# Side-chain chemistry at the surface of a DUF3793 protein

A surface that mixes greasy side chains with charged ones asks two things of a binder: to cover the nonpolar patches, and to offer partners to the polar groups it takes out of water. That was the problem posed by a site on a DUF3793 domain-containing protein from Eubacterium sp., and the starting binder was an 88-residue miniprotein.

Target sequence: MSEEHVIEYCSPTLAGLKTGNLFSAKYDQSRDIMNRIENLDSMLAKKGVRVIPVKTSKNRVLVYVYRPDFLERDLKVPEALAILRDKGYVCGEDSDYLDQLIRHLQCDKTFPHEIGLFLGYPPSDVRGFMNSPCDGVKCCGYWKVYSDMDSALRTFDRYRRCTEVYREAYKKGRSIVQLAVKTGKKRKRGN

Starting binder: MIFFSDSYFKRFQDLIKKSDNKENLLDAFENYFTKRINSEEFFEQIKSSSSSFKKVASLLKELEEEFGDDYELVLRFIFNFLILLFFF

Folding the sequences together gives this model.
Amino acid sequence: MSEEHVIEYCSPTLAGLKTGNLFSAKYDQSRDIMNRIENLDSMLAKKGVRVIPVKTSKNRVLVYVYRPDFLERDLKVPEALAILRDKGYVCGEDSDYLDQLIRHLQCDKTFPHEIGLFLGYPPSDVRGFMNSPCDGVKCCGYWKVYSDMDSALRTFDRYRRCTEVYREAYKKGRSIVQLAVKTGKKRKRGN
Amino acid sequence: MIFFSDSYFKRFQDLIKKSDNKENLLDAFENYFTKRINSEEFFEQIKSSSSSFKKVASLLKELEEEFGDDYELVLRFIFNFLILLFFF
Repeated sequence: MSEEHVIEYCSPTLAGLKTGNLFSAKYDQSRDIMNRIENLDSMLAKKGVRVIPVKTSKNRVLVYVYRPDFLERDLKVPEALAILRDKGYVCGEDSDYLDQLIRHLQCDKTFPHEIGLFLGYPPSDVRGFMNSPCDGVKCCGYWKVYSDMDSALRTFDRYRRCTEVYREAYKKGRSIVQLAVKTGKKRKRGN
Repeated sequence: MIFFSDSYFKRFQDLIKKSDNKENLLDAFENYFTKRINSEEFFEQIKSSSSSFKKVASLLKELEEEFGDDYELVLRFIFNFLILLFFF
């Protein structure tokens, strides 16, 4: 796992445009990759970004990079909650939805289609994918679009441009931490 | 307006479901998106991984010609799908 991987996969999340990203990383030794993940998480936590391993298979680890404040906001949307309930999540004010997703990723043999909610995808498109994965798709990019194509295409373009800008800034010597936009409701409000 | 039809995705799925070499295909996409290889090297890595992947390379060429500037978005969707197939 290199900083270039993080830039190519996660720049919209670093920029505060997207709730989260998933990517896979190859490794030779489990301890080494886990130490790299821990170090990146520690550096980005000050910017409101967390980095956690969620599944391993063979010589690859699936890594989730996300903004907890954005995820909390997204999972309060009624349609998102309805999807989580339909998938058997325990829902309530004290529920840890991410912990429940991680258990599904690690323990279940089937892919949790609701994962798009954790990546910042529109709930209507997540439900469309769950109901009819091959039917009614209007376009594809970062996700399969079933509803508002114009809005999705604008979002895809924002993410692509963001990644291009971040790649160039990194080449010029900016660090991942410098590129990560600081967010956090408690810090922003001075409460 | 961008239409990545289900027929292209269906064709891609059909081509890779029979393959034991999904990891090699995933490696080629990863090398491409992390800028370790260029587009020409990407197609060559795919074609050389398996004889069945010659048809995958042809399909990706059709996508490149059809989608032009939006081709990278289509490739990213396919890449995310491959990641999920590897883990699930």

All structures and outcomes here were computational predictions, and none came from an experiment. Each variant was made from, and compared with, the best design so far, called the template.

## Phe4Ile and Arg36Lys

In the binder's loops, Phe4 rested on target Cys140 and Arg36 hydrogen-bonded to target His5. Changing both was predicted to be neutral, so the template stayed. Ile4 only grazed Cys140 and Lys36 found no lasting partner, suggesting that neither original contact was essential.

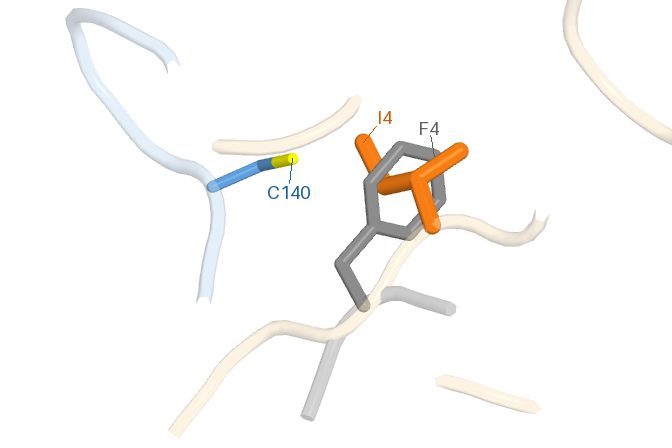
Phe4Ile beside target Cys140, with the old side chain gray, the new one orange and target residues blue. Only one of the repeated predictions is pictured each time, with dashes for its possible hydrogen bonds; some don't hold up in repeat predictions, and the text doesn't count them.

## Asp6Asn and Phe79Tyr

Binder Asp6 lay against target Cys134, and Phe79, in the binder's last helix, against target Tyr9. This pair was predicted to be beneficial and entered the template. Asn6 hydrogen-bonded to the Cys134 backbone, while Tyr79 kept the packing on Tyr9. Unlike a carboxylate, an amide can donate a hydrogen bond, which may have helped, although the two substitutions were not separated.

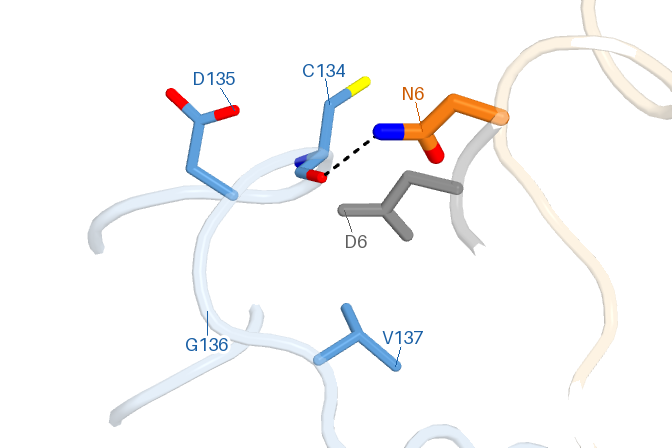
Asp6Asn with target Cys134, Asp135, Gly136 and Val137.

## Asn6Asp and Glu30Ala

This variant reversed the substitution at Asn6, the partner of the target's Cys134 backbone, and shortened Glu30, which formed a salt bridge from the binder's second helix to target Arg60. The prediction was deleterious. Asp6 and Ala30 hardly reached the target, and either lost polar interaction could have been responsible.

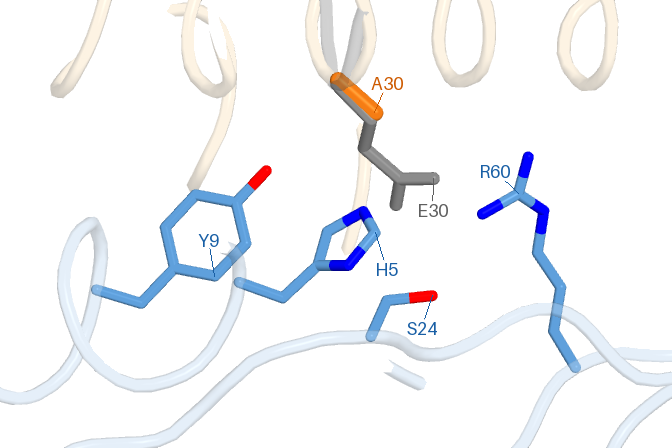
Glu30Ala with target His5, Tyr9, Ser24 and Arg60.

## Glu30Gln and Leu84Ile

Here binder Glu30, paired with target Arg60, became an amide, and Leu84, which packed on target Phe111, became its isomer. Together they were predicted to be deleterious. Ile84 still met Phe111, and Gln30 hydrogen-bonded to Arg60 and the target's Ser24 backbone. These bonds perhaps failed to replace a charge pair, though the altered branching at position 84 could also have mattered.

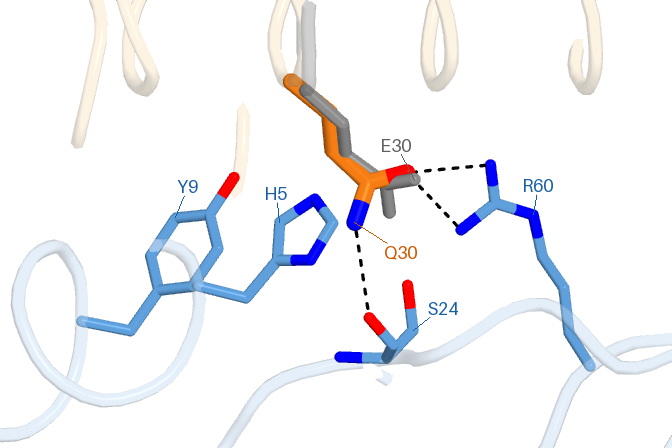
Glu30Gln with target His5, Tyr9, Ser24 and Arg60.

## Ile2Val

Near the binder's N-terminus, Ile2 touched target Cys140 in the current template. Trimming it to valine came out neutral in the prediction and was not kept. Val2 merely brushed target Cys139, so the packing of Ile2 probably contributed little.

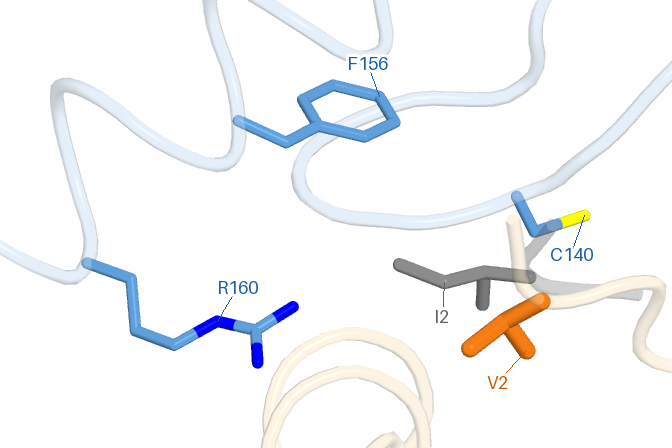
Ile2Val with target Cys140, Phe156 and Arg160.

## Phe87Tyr

Binder Phe87 sat among target Ser24, Lys55, Thr56, Ser57, Arg60, Val61 and Leu62, mostly strand residues. Adding a hydroxyl was predicted to be beneficial, and Tyr87 joined the template. The ring kept its neighbors, and the residue now hydrogen-bonded to Ser24 and the backbone of Val61 and Leu62. Tyrosine likely suited this spot by satisfying polar groups without sacrificing packing.

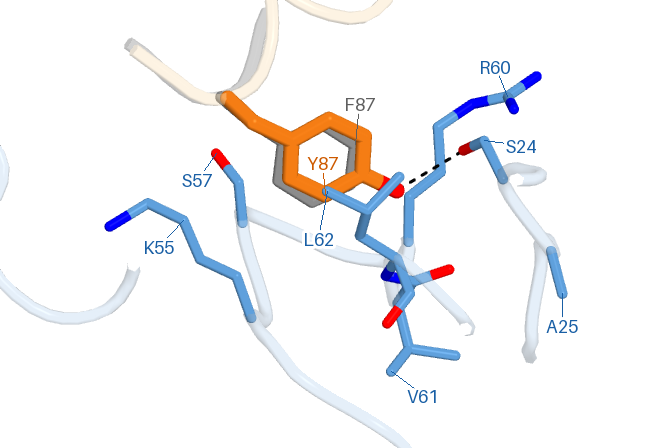
Phe87Tyr among target Ser24, Ala25, Lys55, Ser57, Arg60, Val61 and Leu62.

## Lys35Arg and Phe77Val

Binder Lys35 lay against the like-charged target Arg167, while Phe77 covered target Cys140, Gly141 and Lys144. A neutral prediction for the two substitutions left the template unchanged. Arg35 preserved the like-charge pairing, and Val77 lost Lys144 but still reached Cys140 and Gly141, apparently enough in this background.

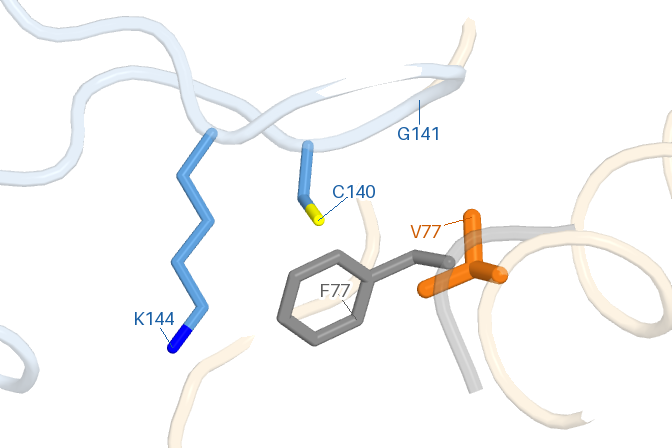
Phe77Val with target Cys140, Gly141 and Lys144.

## Leu26Phe and Glu30Asp

Both binder residues faced target Arg60: Leu26 packed on it, and Glu30 formed the salt bridge while also touching target His5. The variant was predicted to be strongly beneficial and became the template. Phe26 spread across target Ser24 as well as Arg60. Asp30 kept the contacts of the glutamate and added a hydrogen bond to target Tyr9. A broad ring and a shorter acid plausibly fitted better around the arginine, but their separate shares remained unknown.

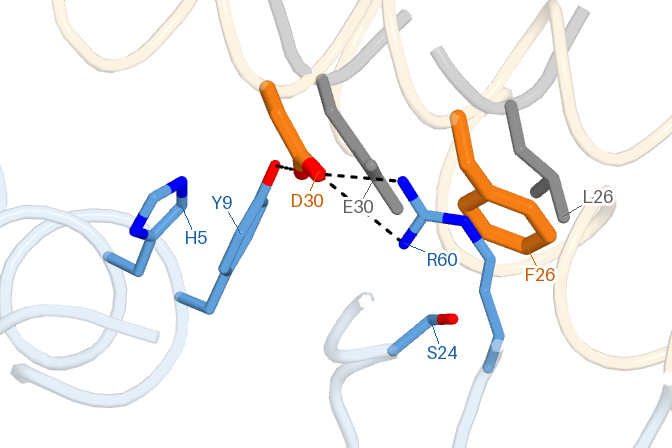
Leu26Phe and Glu30Asp with target His5, Tyr9, Ser24 and Arg60.

## Phe33Leu and Asp70Gln

Binder Phe33 packed on target Glu8 and Tyr9, and Asp70 formed a salt bridge with target Arg160. Replacing them was predicted to be deleterious. Leu33 retained only Tyr9, and Gln70 scarcely met Arg160. Reduced coverage, the missing charge or both could have explained the decline.

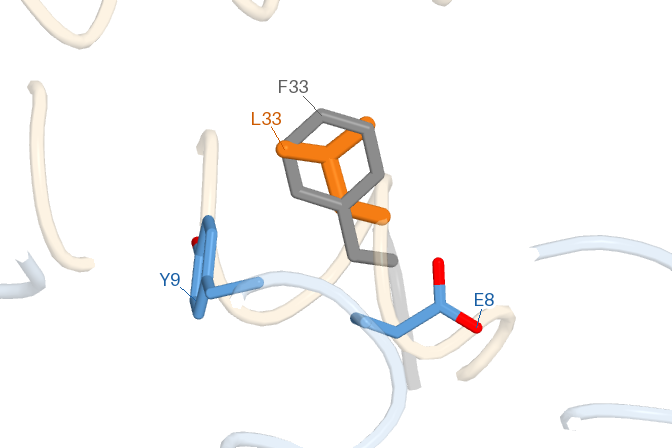
Phe33Leu with target Glu8 and Tyr9.

## Ile83Gln and Phe88Asn

Binder Ile83 contacted target Leu22, Phe23 and Leu62, while the terminal Phe88 lay against target Lys55, Leu62, Leu105, Phe111 and Pro112. Amides at both positions were predicted to be strongly deleterious. Gln83 packed on target Phe23 and Ser24 and hydrogen-bonded to the Ser24 backbone, while Asn88 held only a hydrogen bond to Lys55. These bonds were probably poor compensation for uncovering a largely hydrophobic surface.

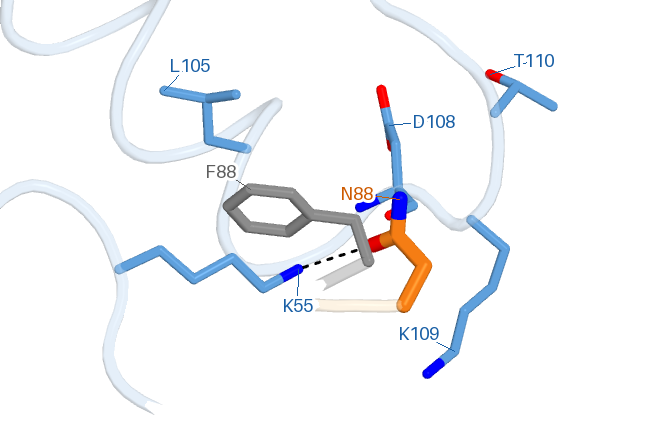
Phe88Asn with target Lys55, Leu105, Asp108, Lys109 and Thr110, the old binder laid onto the new pose.

## Phe86Arg and Tyr87Gln

Binder Phe86 leaned on target Ser57, Lys58 and Arg60, next to Tyr87 in its site on the target's strands. For this pair, the predicted effect was strongly deleterious. Arg86 made no steady contact, and Gln87 moved to target Lys109 and Phe111. Losing both rings likely dislodged the helix end, and a positive charge may have been unwelcome beside Lys58 and Arg60.

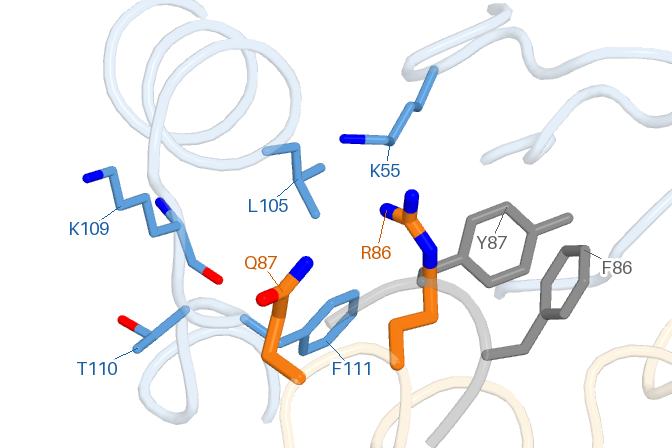
Phe86Arg and Tyr87Gln with target Lys55, Leu105, Lys109, Thr110 and Phe111, the old binder laid onto the new pose.

## Tyr79Gln

Binder Tyr79 packed on target Tyr9 and, in this template, hydrogen-bonded to the target's Ser24 backbone. Glutamine alone was predicted to be strongly deleterious. It touched and hydrogen-bonded to Tyr9 but lost Ser24, and several contacts near the binder's N-terminus also disappeared. The position seemed to need the bulk and reach of an aromatic side chain.

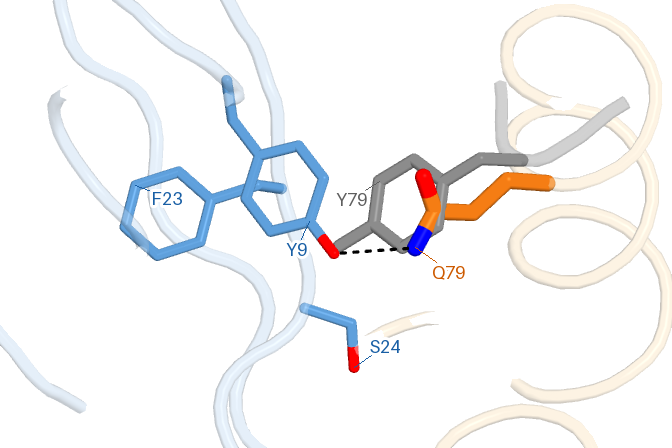
Tyr79Gln with target Tyr9, Phe23 and Ser24.

## Tyr87Val

Binder Tyr87, hydrogen-bonded to target Ser24 and the Val61 backbone and packed among the strands, was next replaced on its own. The prediction for valine was strongly deleterious. Val87 only skimmed target Lys55, Leu62 and Leu105. Hydrophobicity was evidently insufficient without the size to fill the site.

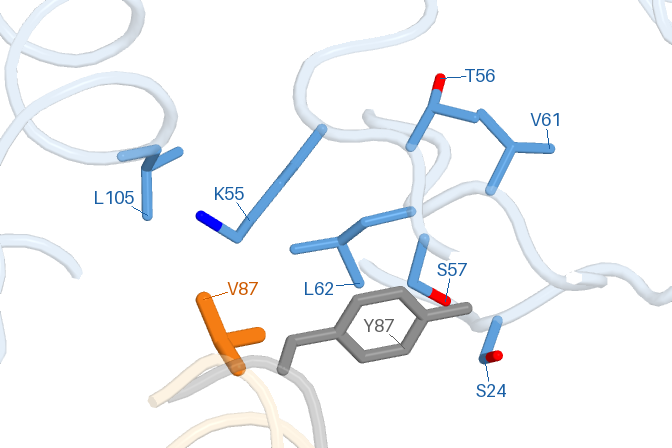
Tyr87Val with target Ser24, Lys55, Thr56, Ser57, Val61, Leu62 and Leu105.

## Leu73Gln and Tyr87Phe

Binder Leu73 packed on target Tyr142 and Arg160, and Tyr87 bonded through its hydroxyl to the target's strands. The combined change was predicted to be neutral and was not adopted. Phe87 kept the ring's packing and made a backbone hydrogen bond to target Lys55. Gln73 stayed on Arg160 and hydrogen-bonded to the target's Phe156 backbone. Either that offset the missing hydroxyl or the hydroxyl mattered less in this template.

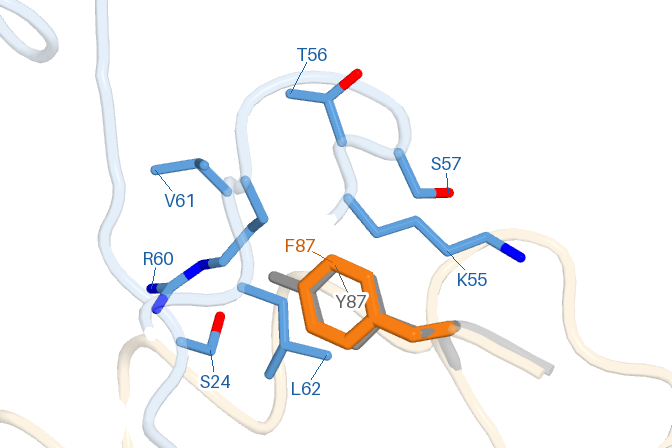
Tyr87Phe with target Ser24, Lys55, Thr56, Ser57, Arg60, Val61 and Leu62.

## Asn6Ile and Leu73Asn

Binder Asn6 now touched target Cys140 and hydrogen-bonded to target Lys144 and the Cys134 backbone, while Leu73 lay on target Tyr142 and Arg160. This variant was predicted to be deleterious. Ile6 had no stable partner, and Asn73 packed only on target Phe156. The lost hydrogen bonds were a plausible cause, as was the short reach of Asn73.

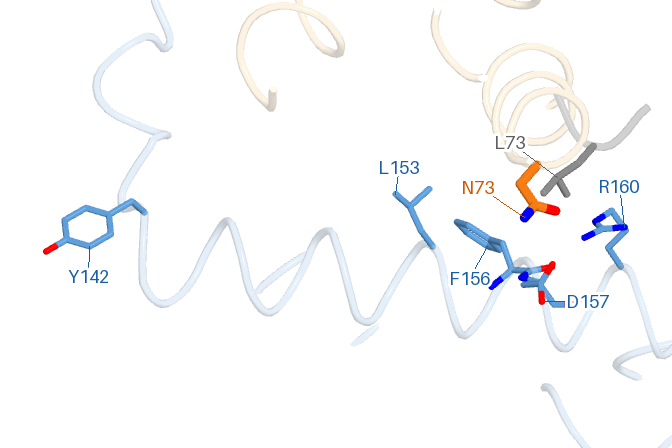
Leu73Asn with target Tyr142, Leu153, Phe156, Asp157 and Arg160.

## Asp27Gln and Phe29Ala

Binder Asp27 formed salt bridges with target Lys26 and Arg60, whereas Phe29 only grazed target Tyr9. A strongly deleterious effect was predicted for the pair. Gln27 made only faint contact with the basic residues, and Ala29 remained marginal. The lost charge pairing offered one explanation, but Phe29 might also have supported the binder's own fold.

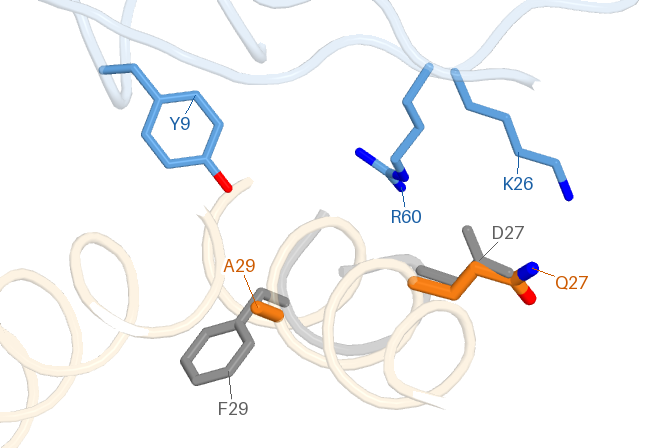
Asp27Gln and Phe29Ala with target Tyr9, Lys26 and Arg60.

## The final design

The best design carried Asp6Asn, Leu26Phe, Glu30Asp, Phe79Tyr and Phe87Tyr. It was predicted to be far better than the start, with a confidently modelled interface.

Final binder: MIFFSNSYFKRFQDLIKKSDNKENLFDAFDNYFTKRINSEEFFEQIKSSSSSFKKVASLLKELEEEFGDDYELVLRFIYNFLILLFYF

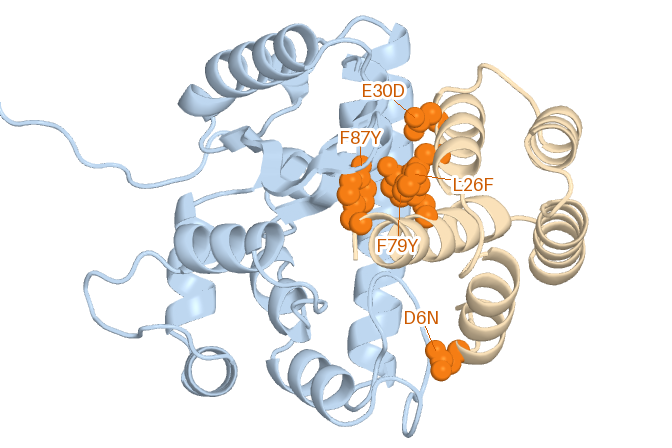
The final complex, with the target pale blue, the binder pale orange and side chains differing from the start as orange spheres.

## What the target wanted

The clearest predicted preferences were for aromatic residues at binder position 79, against target Tyr9, and at position 87, on the strands around target Ser24 and Leu62. Tyrosine served at both, though at 87 the ring appeared more important than the hydroxyl.

Paired substitutions gave less certain support for hydrophobic residues at binder positions 83, 86 and 88, phenylalanine at 26 and 33, and aspartates at 27 and 30 facing the target's basic Lys26 and Arg60. They also favored asparagine at 6, near the target's Cys134 backbone, and perhaps an acid at 70 opposite target Arg160. Binder positions 2, 4, 35, 36 and 77 tolerated the changes tried.

Overall, the predictions favored keeping broad packing and adding hydrogen bonds to it. They disfavored shrinking the rings at 79 and 87, trading hydrophobic coverage near the binder's C-terminus for polar side chains, and neutralizing the acids beside target Arg60.